User: The target is a Fis family transcriptional regulator from Myxococcota: MRDADEHSACVDAWMDREARGLPPDRLVQRFERAFSALWRRAHVTLGEVTLGAIMDRVLYYASERYPVLSSLKVDSTGLYCVELQALAGGLARDQLAEGLRFILVEFLTVLGNLTAEILTPALHGELSRVAQEEAGGFERGSESAPGVSEGEEAES

The starting design is a 64-residue minibinder: SGRRRFEESVDRFKVEYPALARVLRHERELTPEYIRGLRRIIRRALAEGATDLAAVIDRFAASQ

Structure prediction before any mutation:
Amino acid sequence: MRDADEHSACVDAWMDREARGLPPDRLVQRFERAFSALWRRAHVTLGEVTLGAIMDRVLYYASERYPVLSSLKVDSTGLYCVELQALAGGLARDQLAEGLRFILVEFLTVLGNLTAEILTPALHGELSRVAQEEAGGFERGSESAPGVSEGEEAES
Amino acid sequence: SGRRRFEESVDRFKVEYPALARVLRHERELTPEYIRGLRRIIRRALAEGATDLAAVIDRFAASQ
Repeated sequence: MRDADEHSACVDAWMDREARGLPPDRLVQRFERAFSALWRRAHVTLGEVTLGAIMDRVLYYASERYPVLSSLKVDSTGLYCVELQALAGGLARDQLAEGLRFILVEFLTVLGNLTAEILTPALHGELSRVAQEEAGGFERGSESAPGVSEGEEAES
Repeated sequence: SGRRRFEESVDRFKVEYPALARVLRHERELTPEYIRGLRRIIRRALAEGATDLAAVIDRFAASQ
């Protein structure tokens, strides 16, 4: 039995590592990257229709508690954050952070309940790994992994 | 209108997965016994190469 406390702990660890202190616009960007990693992993076994229904449920509850999040929508590629990103500069940082935290915890919790936590270790692993992979896309001084994209260049 | 969007998603979803749709609407209690059985069925299905976990879960939920 994996409960909501473990999902919350996983999300809080990510927030402390990668979201702490960020202004609202960068917070939305980090959230979008983290959620995309979770979506992609869950999509492999559940498919678009099922994940869409789950996420519509999550967004319904999130928008009730955090009305500014009602601009978030599900599409076939995942979560559409463009409108939230545009609004971010006018939002209270802590309330935005709490709302985004709620989405991540609730998504993991619903998936955990629906799958008897079978996907949970992989999803928690994705959230931990996102922090390592997303460090400093804009930072010219941070190390890059320039070889990472070379293996996929020919696939188009 | 997030409630309406969710209702519409579930209405479409329940055509394919009627028992799972009831779970998403909180119309089914997820007891420890249910969760234990579900875990066993999912593990078996994945070991057998299943790629549509929603169908596996729906079939299990319908049998309970």

Where does it sit?

Model: It covers a mostly helical site. Binder helix 1 lies along the target from Val49 to Tyr60, and helix 2 meets target Ala53, Ile54, Arg57 and Leu114. Helix 3 covers target Thr115, Ala116 and Ile118, while helix 4 reaches target Thr45, Leu46 and Thr50. All structures and binding changes here are computed, not measured.

User: In the first trial, would D52Y outcompete the starting design?

Model: No, it is predicted to lose badly. Binder Asp52, in a loop, only grazes target Thr45, and the tyrosine variant has no reliable placement. Aspartate may stabilise the start of helix 4 in a way a bulky ring cannot.

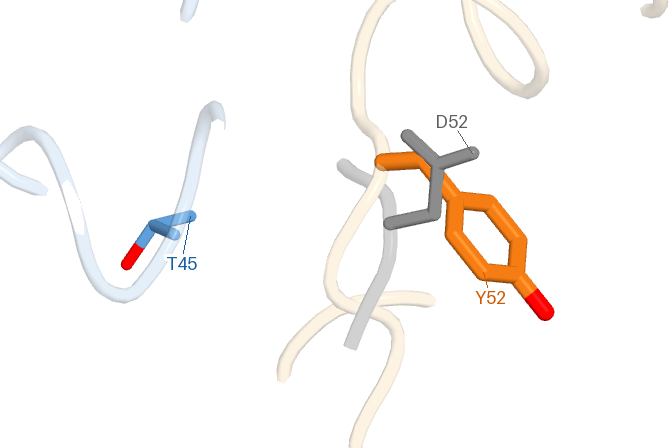
D52Y beside target Thr45, with the old side chain gray, the new one orange and target residues blue. Only one of the repeated predictions is pictured each time, with dashes for its possible hydrogen bonds; the text follows the consensus of the predictions, so the two can differ.

User: Is R39V affinity-enhancing, affinity-reducing or neutral?

Model: Strongly affinity-reducing, by prediction. Binder Arg39 in helix 3 rests against target Ile118; with valine, no dependable pose emerges. Valine's shorter reach and weaker preference for helices could both matter.

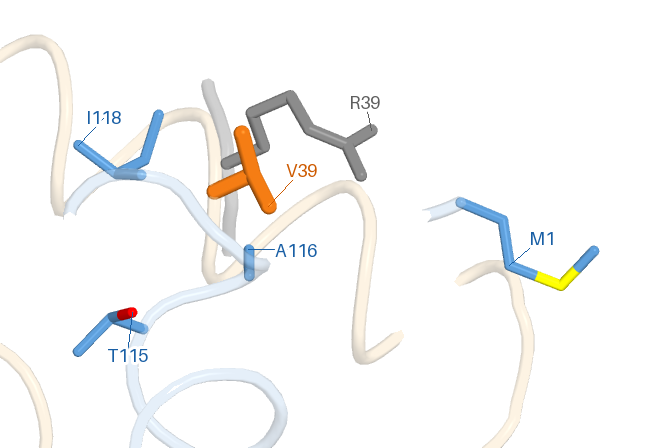
R39V laid onto the earlier pose, with target Thr115, Ala116 and Ile118.

User: Does H26P leave affinity intact?

Model: No, predicted affinity drops sharply. Binder His26 lies against target Arg57 and hydrogen-bonds to it, whereas the variant's position is uncertain. Proline cannot offer that side-chain bond and probably distorts helix 2.

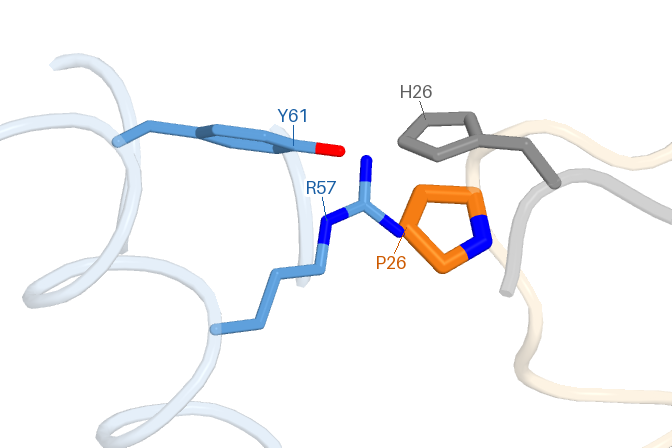
H26P laid onto the earlier pose, with target Arg57 and Tyr61.

User: Could R25A boost binding?

Model: Yes, it is predicted to, making this the best design so far. Binder Arg25 in helix 2 has no consistent target contact, and alanine just brushes target Arg57. Removing a positive charge near that arginine may ease repulsion. Elsewhere, binder Phe6 trades target Arg57 for Val74, binder Arg12 gains target Val49, and binder Arg3 loses target Tyr60.

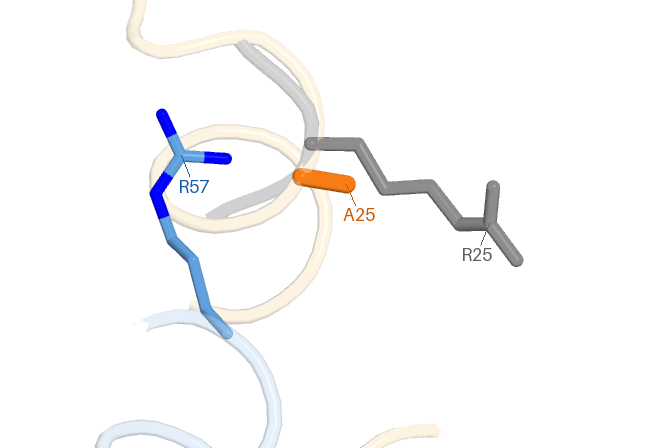
R25A beside target Arg57.

User: With R25A carried forward, would I regret ordering F6G?

Model: Probably; modelled binding gets much worse. Binder Phe6 in helix 1 sits against target Gly52, Asp56 and Val74, while glycine hardly reaches Asp56. Binder Arg39 also loses its hydrogen bond to the target Ala116 backbone, and binder Leu53 loses target Leu119. Glycine removes the ring's surface and may loosen the helix.

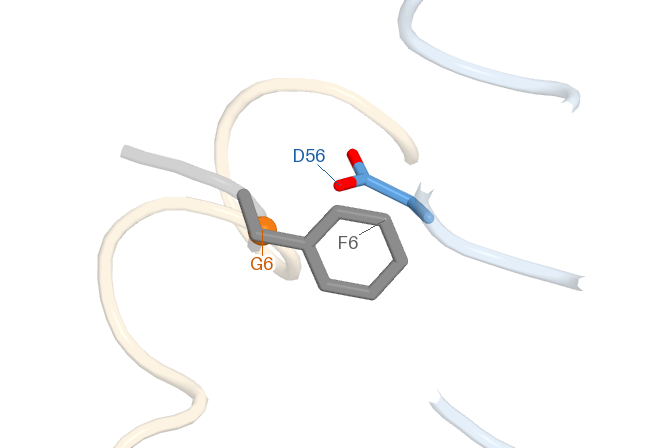
F6G near target Asp56, with the old binder laid onto the new pose.

User: Is L53Q deleterious to binding?

Model: Yes, severely so in the prediction. Binder Leu53 in helix 4 nestles against target Thr45, Leu46 and Leu119, with a backbone-to-backbone hydrogen bond to Thr45. The variant cannot be placed with confidence, suggesting that a polar amide suits this greasy patch poorly.

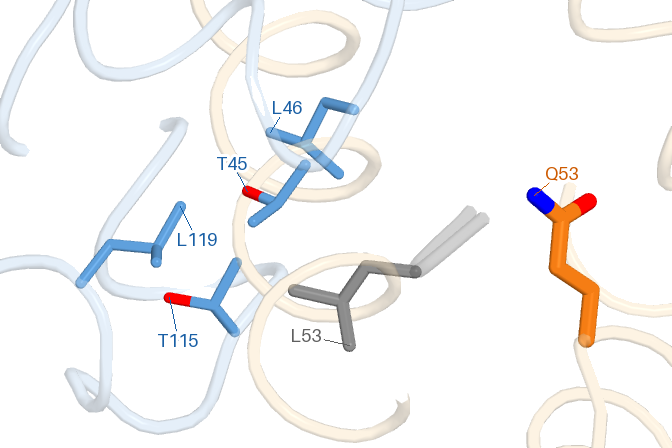
L53Q laid onto the earlier pose, with target Thr45, Leu46, Thr115 and Leu119.

User: Would E27A outcompete the best design so far?

Model: No, it is expected to lose by a wide margin. Binder Glu27, in a loop, has no persistent target contact in this design, yet alanine leaves the pose unresolved. The contacts do not explain the loss, though a negative charge near target Arg57 may help.

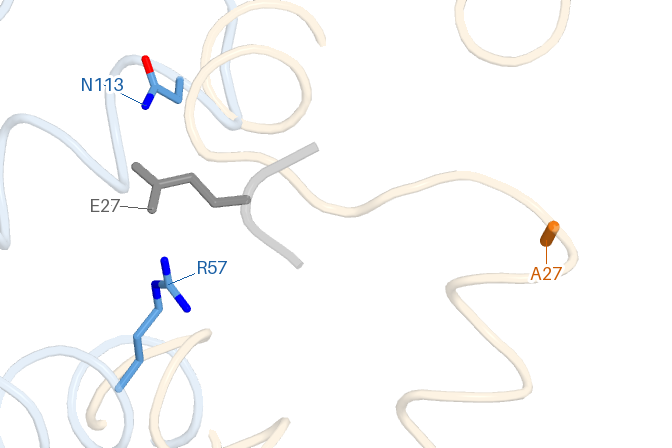
E27A laid onto the earlier pose, with target Arg57 and Asn113.

User: How would you categorise R39V now that R25A is present?

Model: Again strongly affinity-reducing in the model. Here binder Arg39 touches target Ile118 and hydrogen-bonds to the backbone of target Ala116. Valine's side chain cannot form that bond, and the variant again lacks a trustworthy pose.

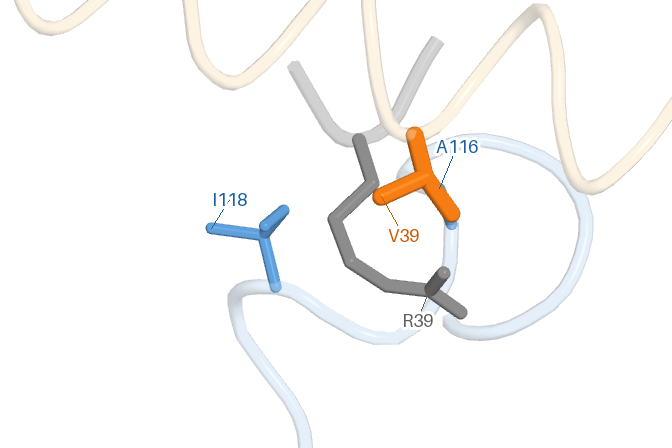
R39V beside target Ala116 and Ile118.

User: Does affinity survive A54Q?

Model: No, computed affinity falls steeply. Binder Ala54 in helix 4 fits against target Thr50, and glutamine yields no convincing complex. There may be room here for only a small side chain.

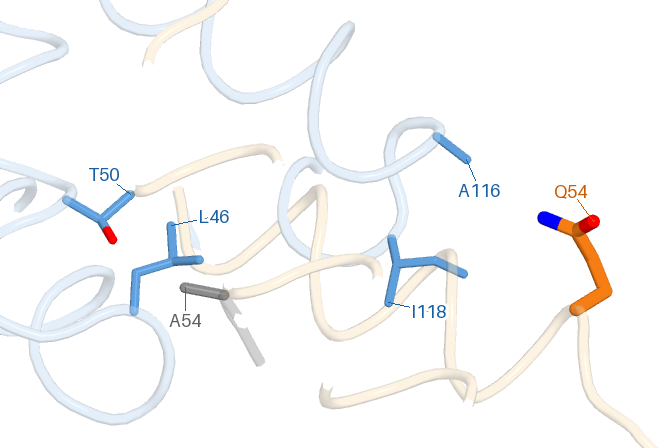
A54Q laid onto the earlier pose, with target Leu46, Thr50, Ala116 and Ile118.

User: Could L24Y strengthen binding?

Model: No, it is predicted to weaken it greatly. Binder Leu24 in helix 2 contacts target Ala53, Ile54 and Arg57. Tyrosine keeps the first two, adds target Leu114 and meets Arg57 through a backbone hydrogen bond. However, binder Ile35 loses target Ala116 and binder Ala54 loses target Thr50, so the larger ring may prop the other helices away.

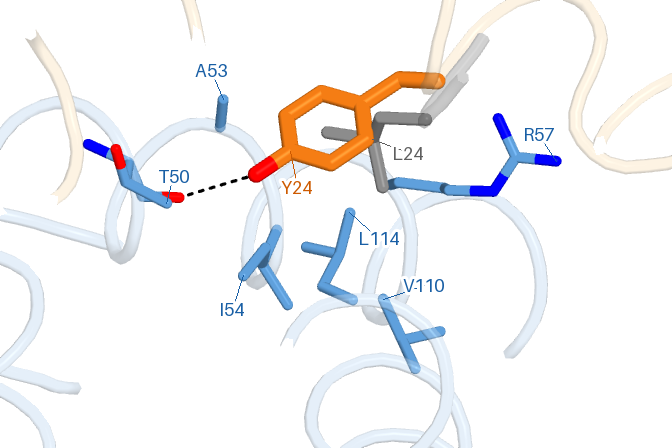
L24Y among target Ala53, Ile54, Arg57 and Leu114.

User: Is D52S a replacement I'd regret ordering?

Model: Probably; expected binding is far poorer. Binder Asp52 has only a glancing contact with target Thr45, but serine leaves the binding mode unclear. Since small and large replacements both lose, the carboxylate itself may matter, perhaps for the binder's fold.

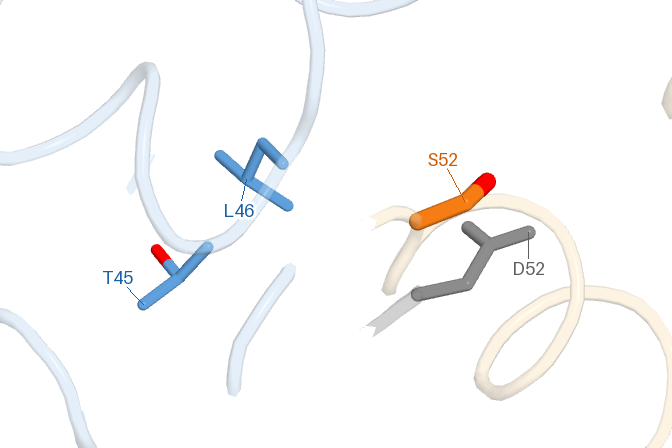
D52S beside target Thr45 and Leu46.

User: Does L38P harm binding?

Model: Yes, the predicted harm is large. Binder Leu38 leans on target Thr115 and Ala116, and the proline variant finds no credible placement. Proline lacks a backbone amide hydrogen and likely disrupts helix 3 as well as that fit.

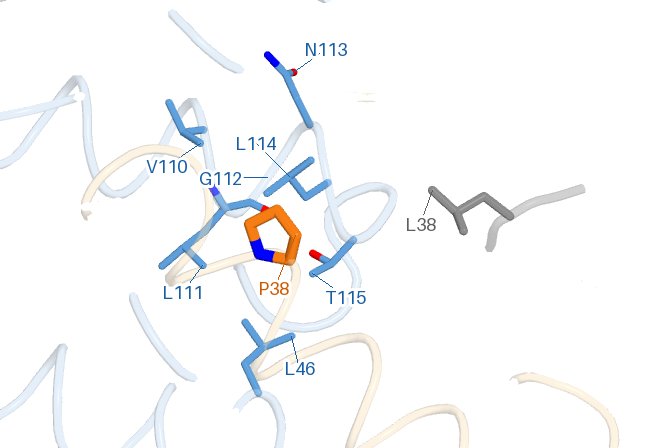
L38P laid onto the earlier pose, with target Asn113, Leu114 and Thr115.

User: Would I57K beat the best design so far?

Model: No, it falls far behind in predicted binding. Binder Ile57 in helix 4 lightly touches target Leu46, Leu114 and Thr115; with lysine, the pose is uncertain. Burying a charge among these largely nonpolar neighbours is probably costly.

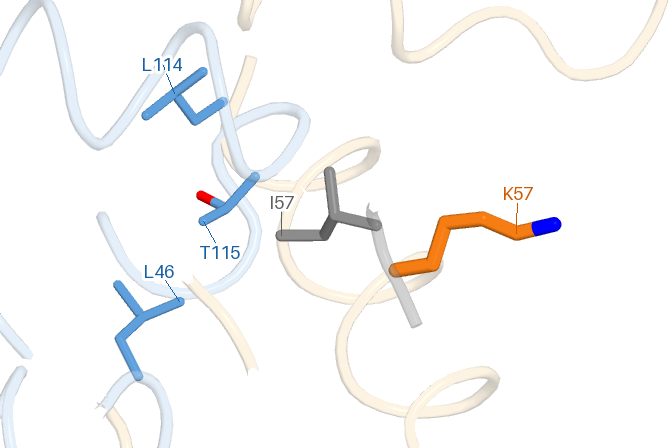
I57K laid onto the earlier pose, with target Leu46, Leu114 and Thr115.

User: Which category fits V10L: enhancing, reducing or neutral?

Model: Affinity-enhancing, as modelled, so it joins R25A in the best design so far. Binder Val10 in helix 1 skims target Ala53 and Asp56, while leucine makes no lasting target contact. Binder Arg3 regains target Tyr60 and binder Phe6 regains target Arg57 and Tyr60, although Phe6 leaves target Val74 and binder Arg12 leaves target Val49. The benefit seems indirect, perhaps from a steadier or better seated helix.

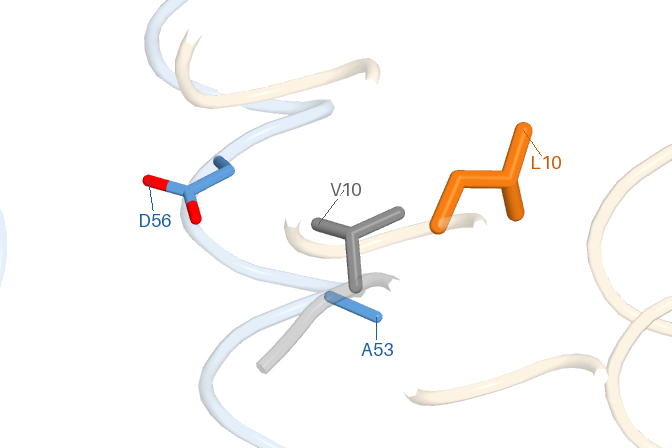
V10L beside target Ala53 and Asp56.

User: On R25A/V10L, does Y17I leave affinity intact?

Model: No, predicted affinity drops a long way. At this binder loop position, tyrosine and isoleucine both just brush target Thr50, but binder Phe13 loses target Val49. That modest change hardly explains the drop; the tyrosine may support the binder's own structure.

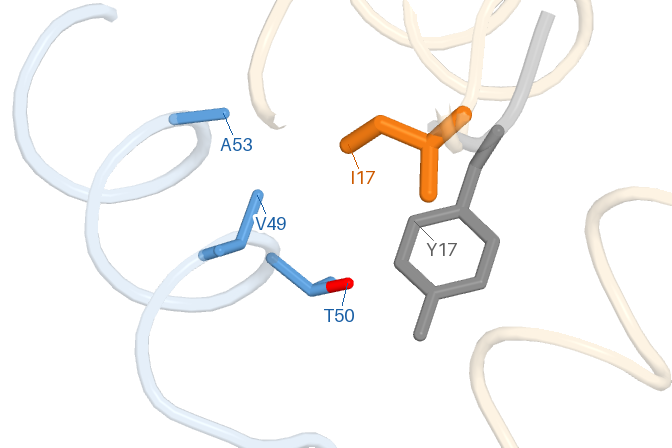
Y17I near target Val49, Thr50 and Ala53.

User: Could L38F improve binding?

Model: No, computed binding is much weaker. Binder Leu38 fits against target Thr115 and Ala116, whereas phenylalanine gives no well-defined complex. Together with the proline trial, this suggests that leucine's shape matters and hydrophobicity alone is insufficient.

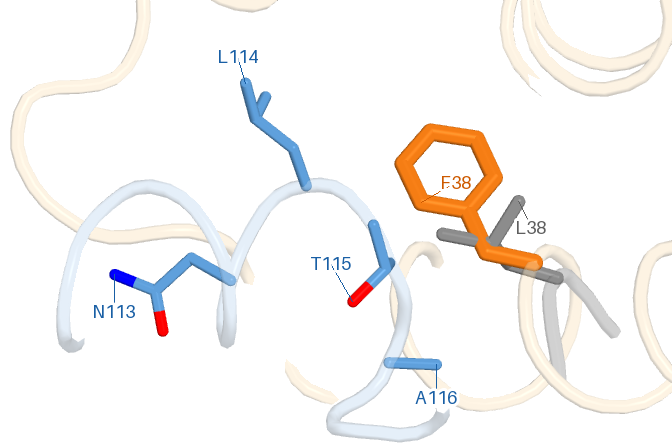
L38F laid onto the earlier pose, with target Asn113, Leu114, Thr115 and Ala116.

User: Would I be sorry to order F6D?

Model: Probably; binding is predicted to suffer badly. Binder Phe6 now lies across target Asp56, Arg57 and Tyr60, and aspartate holds none of them. The pose shifts, with binder Arg3 losing target Tyr60 and binder Ser9 losing its packing and hydrogen bond with target Asp56. As with glycine, losing the ring is the likely cause, perhaps compounded by repulsion from Asp56.

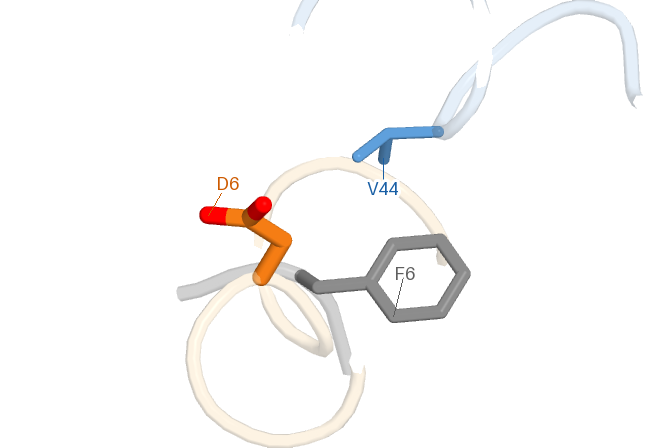
F6D with target Val44, the old binder laid onto the new pose.

User: Is R5E deleterious?

Model: Yes, highly deleterious to modelled binding. Binder Arg5 in helix 1 rests against target Lys73 despite their like charges. Glutamate gives up that contact and brings a negative charge close to target Asp56, which plausibly repels it.

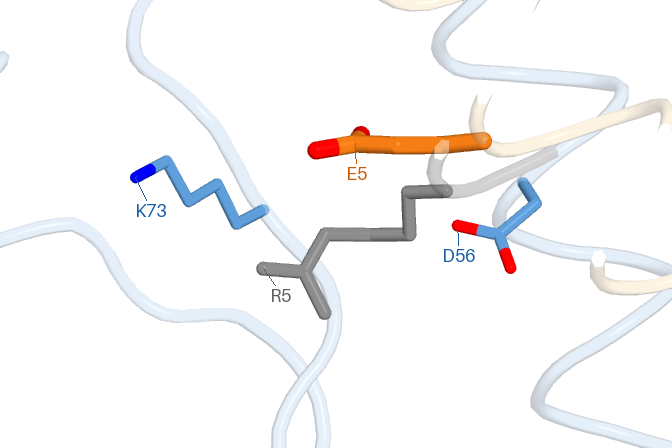
R5E beside target Asp56 and Lys73.

User: Would F13L outcompete the best design so far?

Model: Yes, it is predicted to, and the replacement is kept. Binder Leu13 in helix 1 meets target Val49, Thr50 and Ala53, just as phenylalanine does. Binder Ser9 gains contact with target Ala53, while binder Arg28 comes near the like charge of target Arg57. The smaller side chain may let helix 1 settle more snugly.

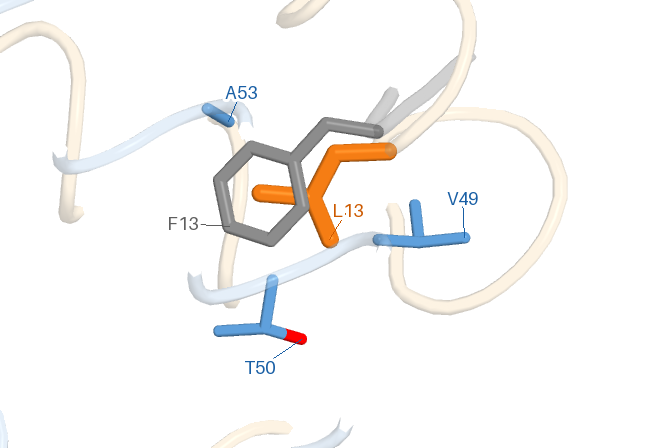
F13L against target Val49, Thr50 and Ala53.

User: Which design is best overall?

Model: V10L/F13L/R25A, which is predicted to bind far better than the start: SGRRRFEESLDRLKVEYPALARVLAHERELTPEYIRGLRRIIRRALAEGATDLAAVIDRFAASQ

Its interface is confidently modelled. Binder Glu27 now forms a salt bridge with target Arg57 and a hydrogen bond to target Asn113. It also lies near the like charge of target Glu106, which pairs with binder Arg28.

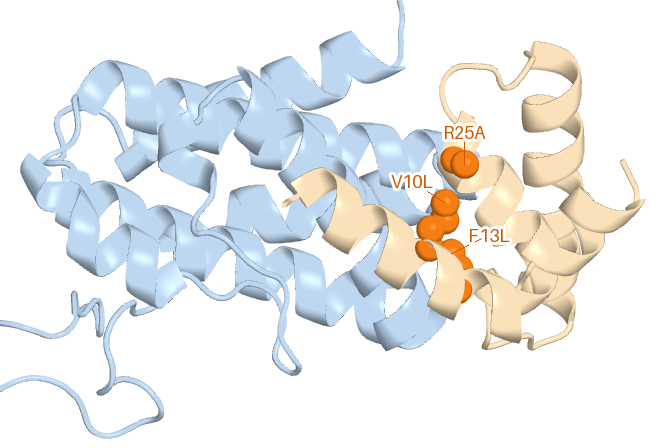
The final complex, with the target pale blue, the binder pale orange and the V10L/F13L/R25A side chains as orange spheres.

User: What does this target want from a binder?

Model: The predictions favor closely fitted hydrophobic side chains. Binder position 6 suits an aromatic ring over target Asp56, Arg57 and Tyr60. Leucine suits binder positions 13 and 24 around target Ala53, position 38 against target Thr115 and Ala116, and position 53 by target Thr45 and Leu119. Binder Ala54 appears best kept small and Ile57 nonpolar.

Among the binder's charges, they favor Arg39 reaching target Ala116 and Ile118, Glu27 near target Arg57, and arginine over glutamate at position 5. Binder residues with little direct contact count too: Leu10, Tyr17, Ala25 and Asp52 are each preferred to the alternatives tried.

In the binder, the predictions argue against proline or glycine at helical contact positions, extra bulk at 24, 38 or 54, polar or charged groups at 53 or 57, and acidic side chains facing target Asp56.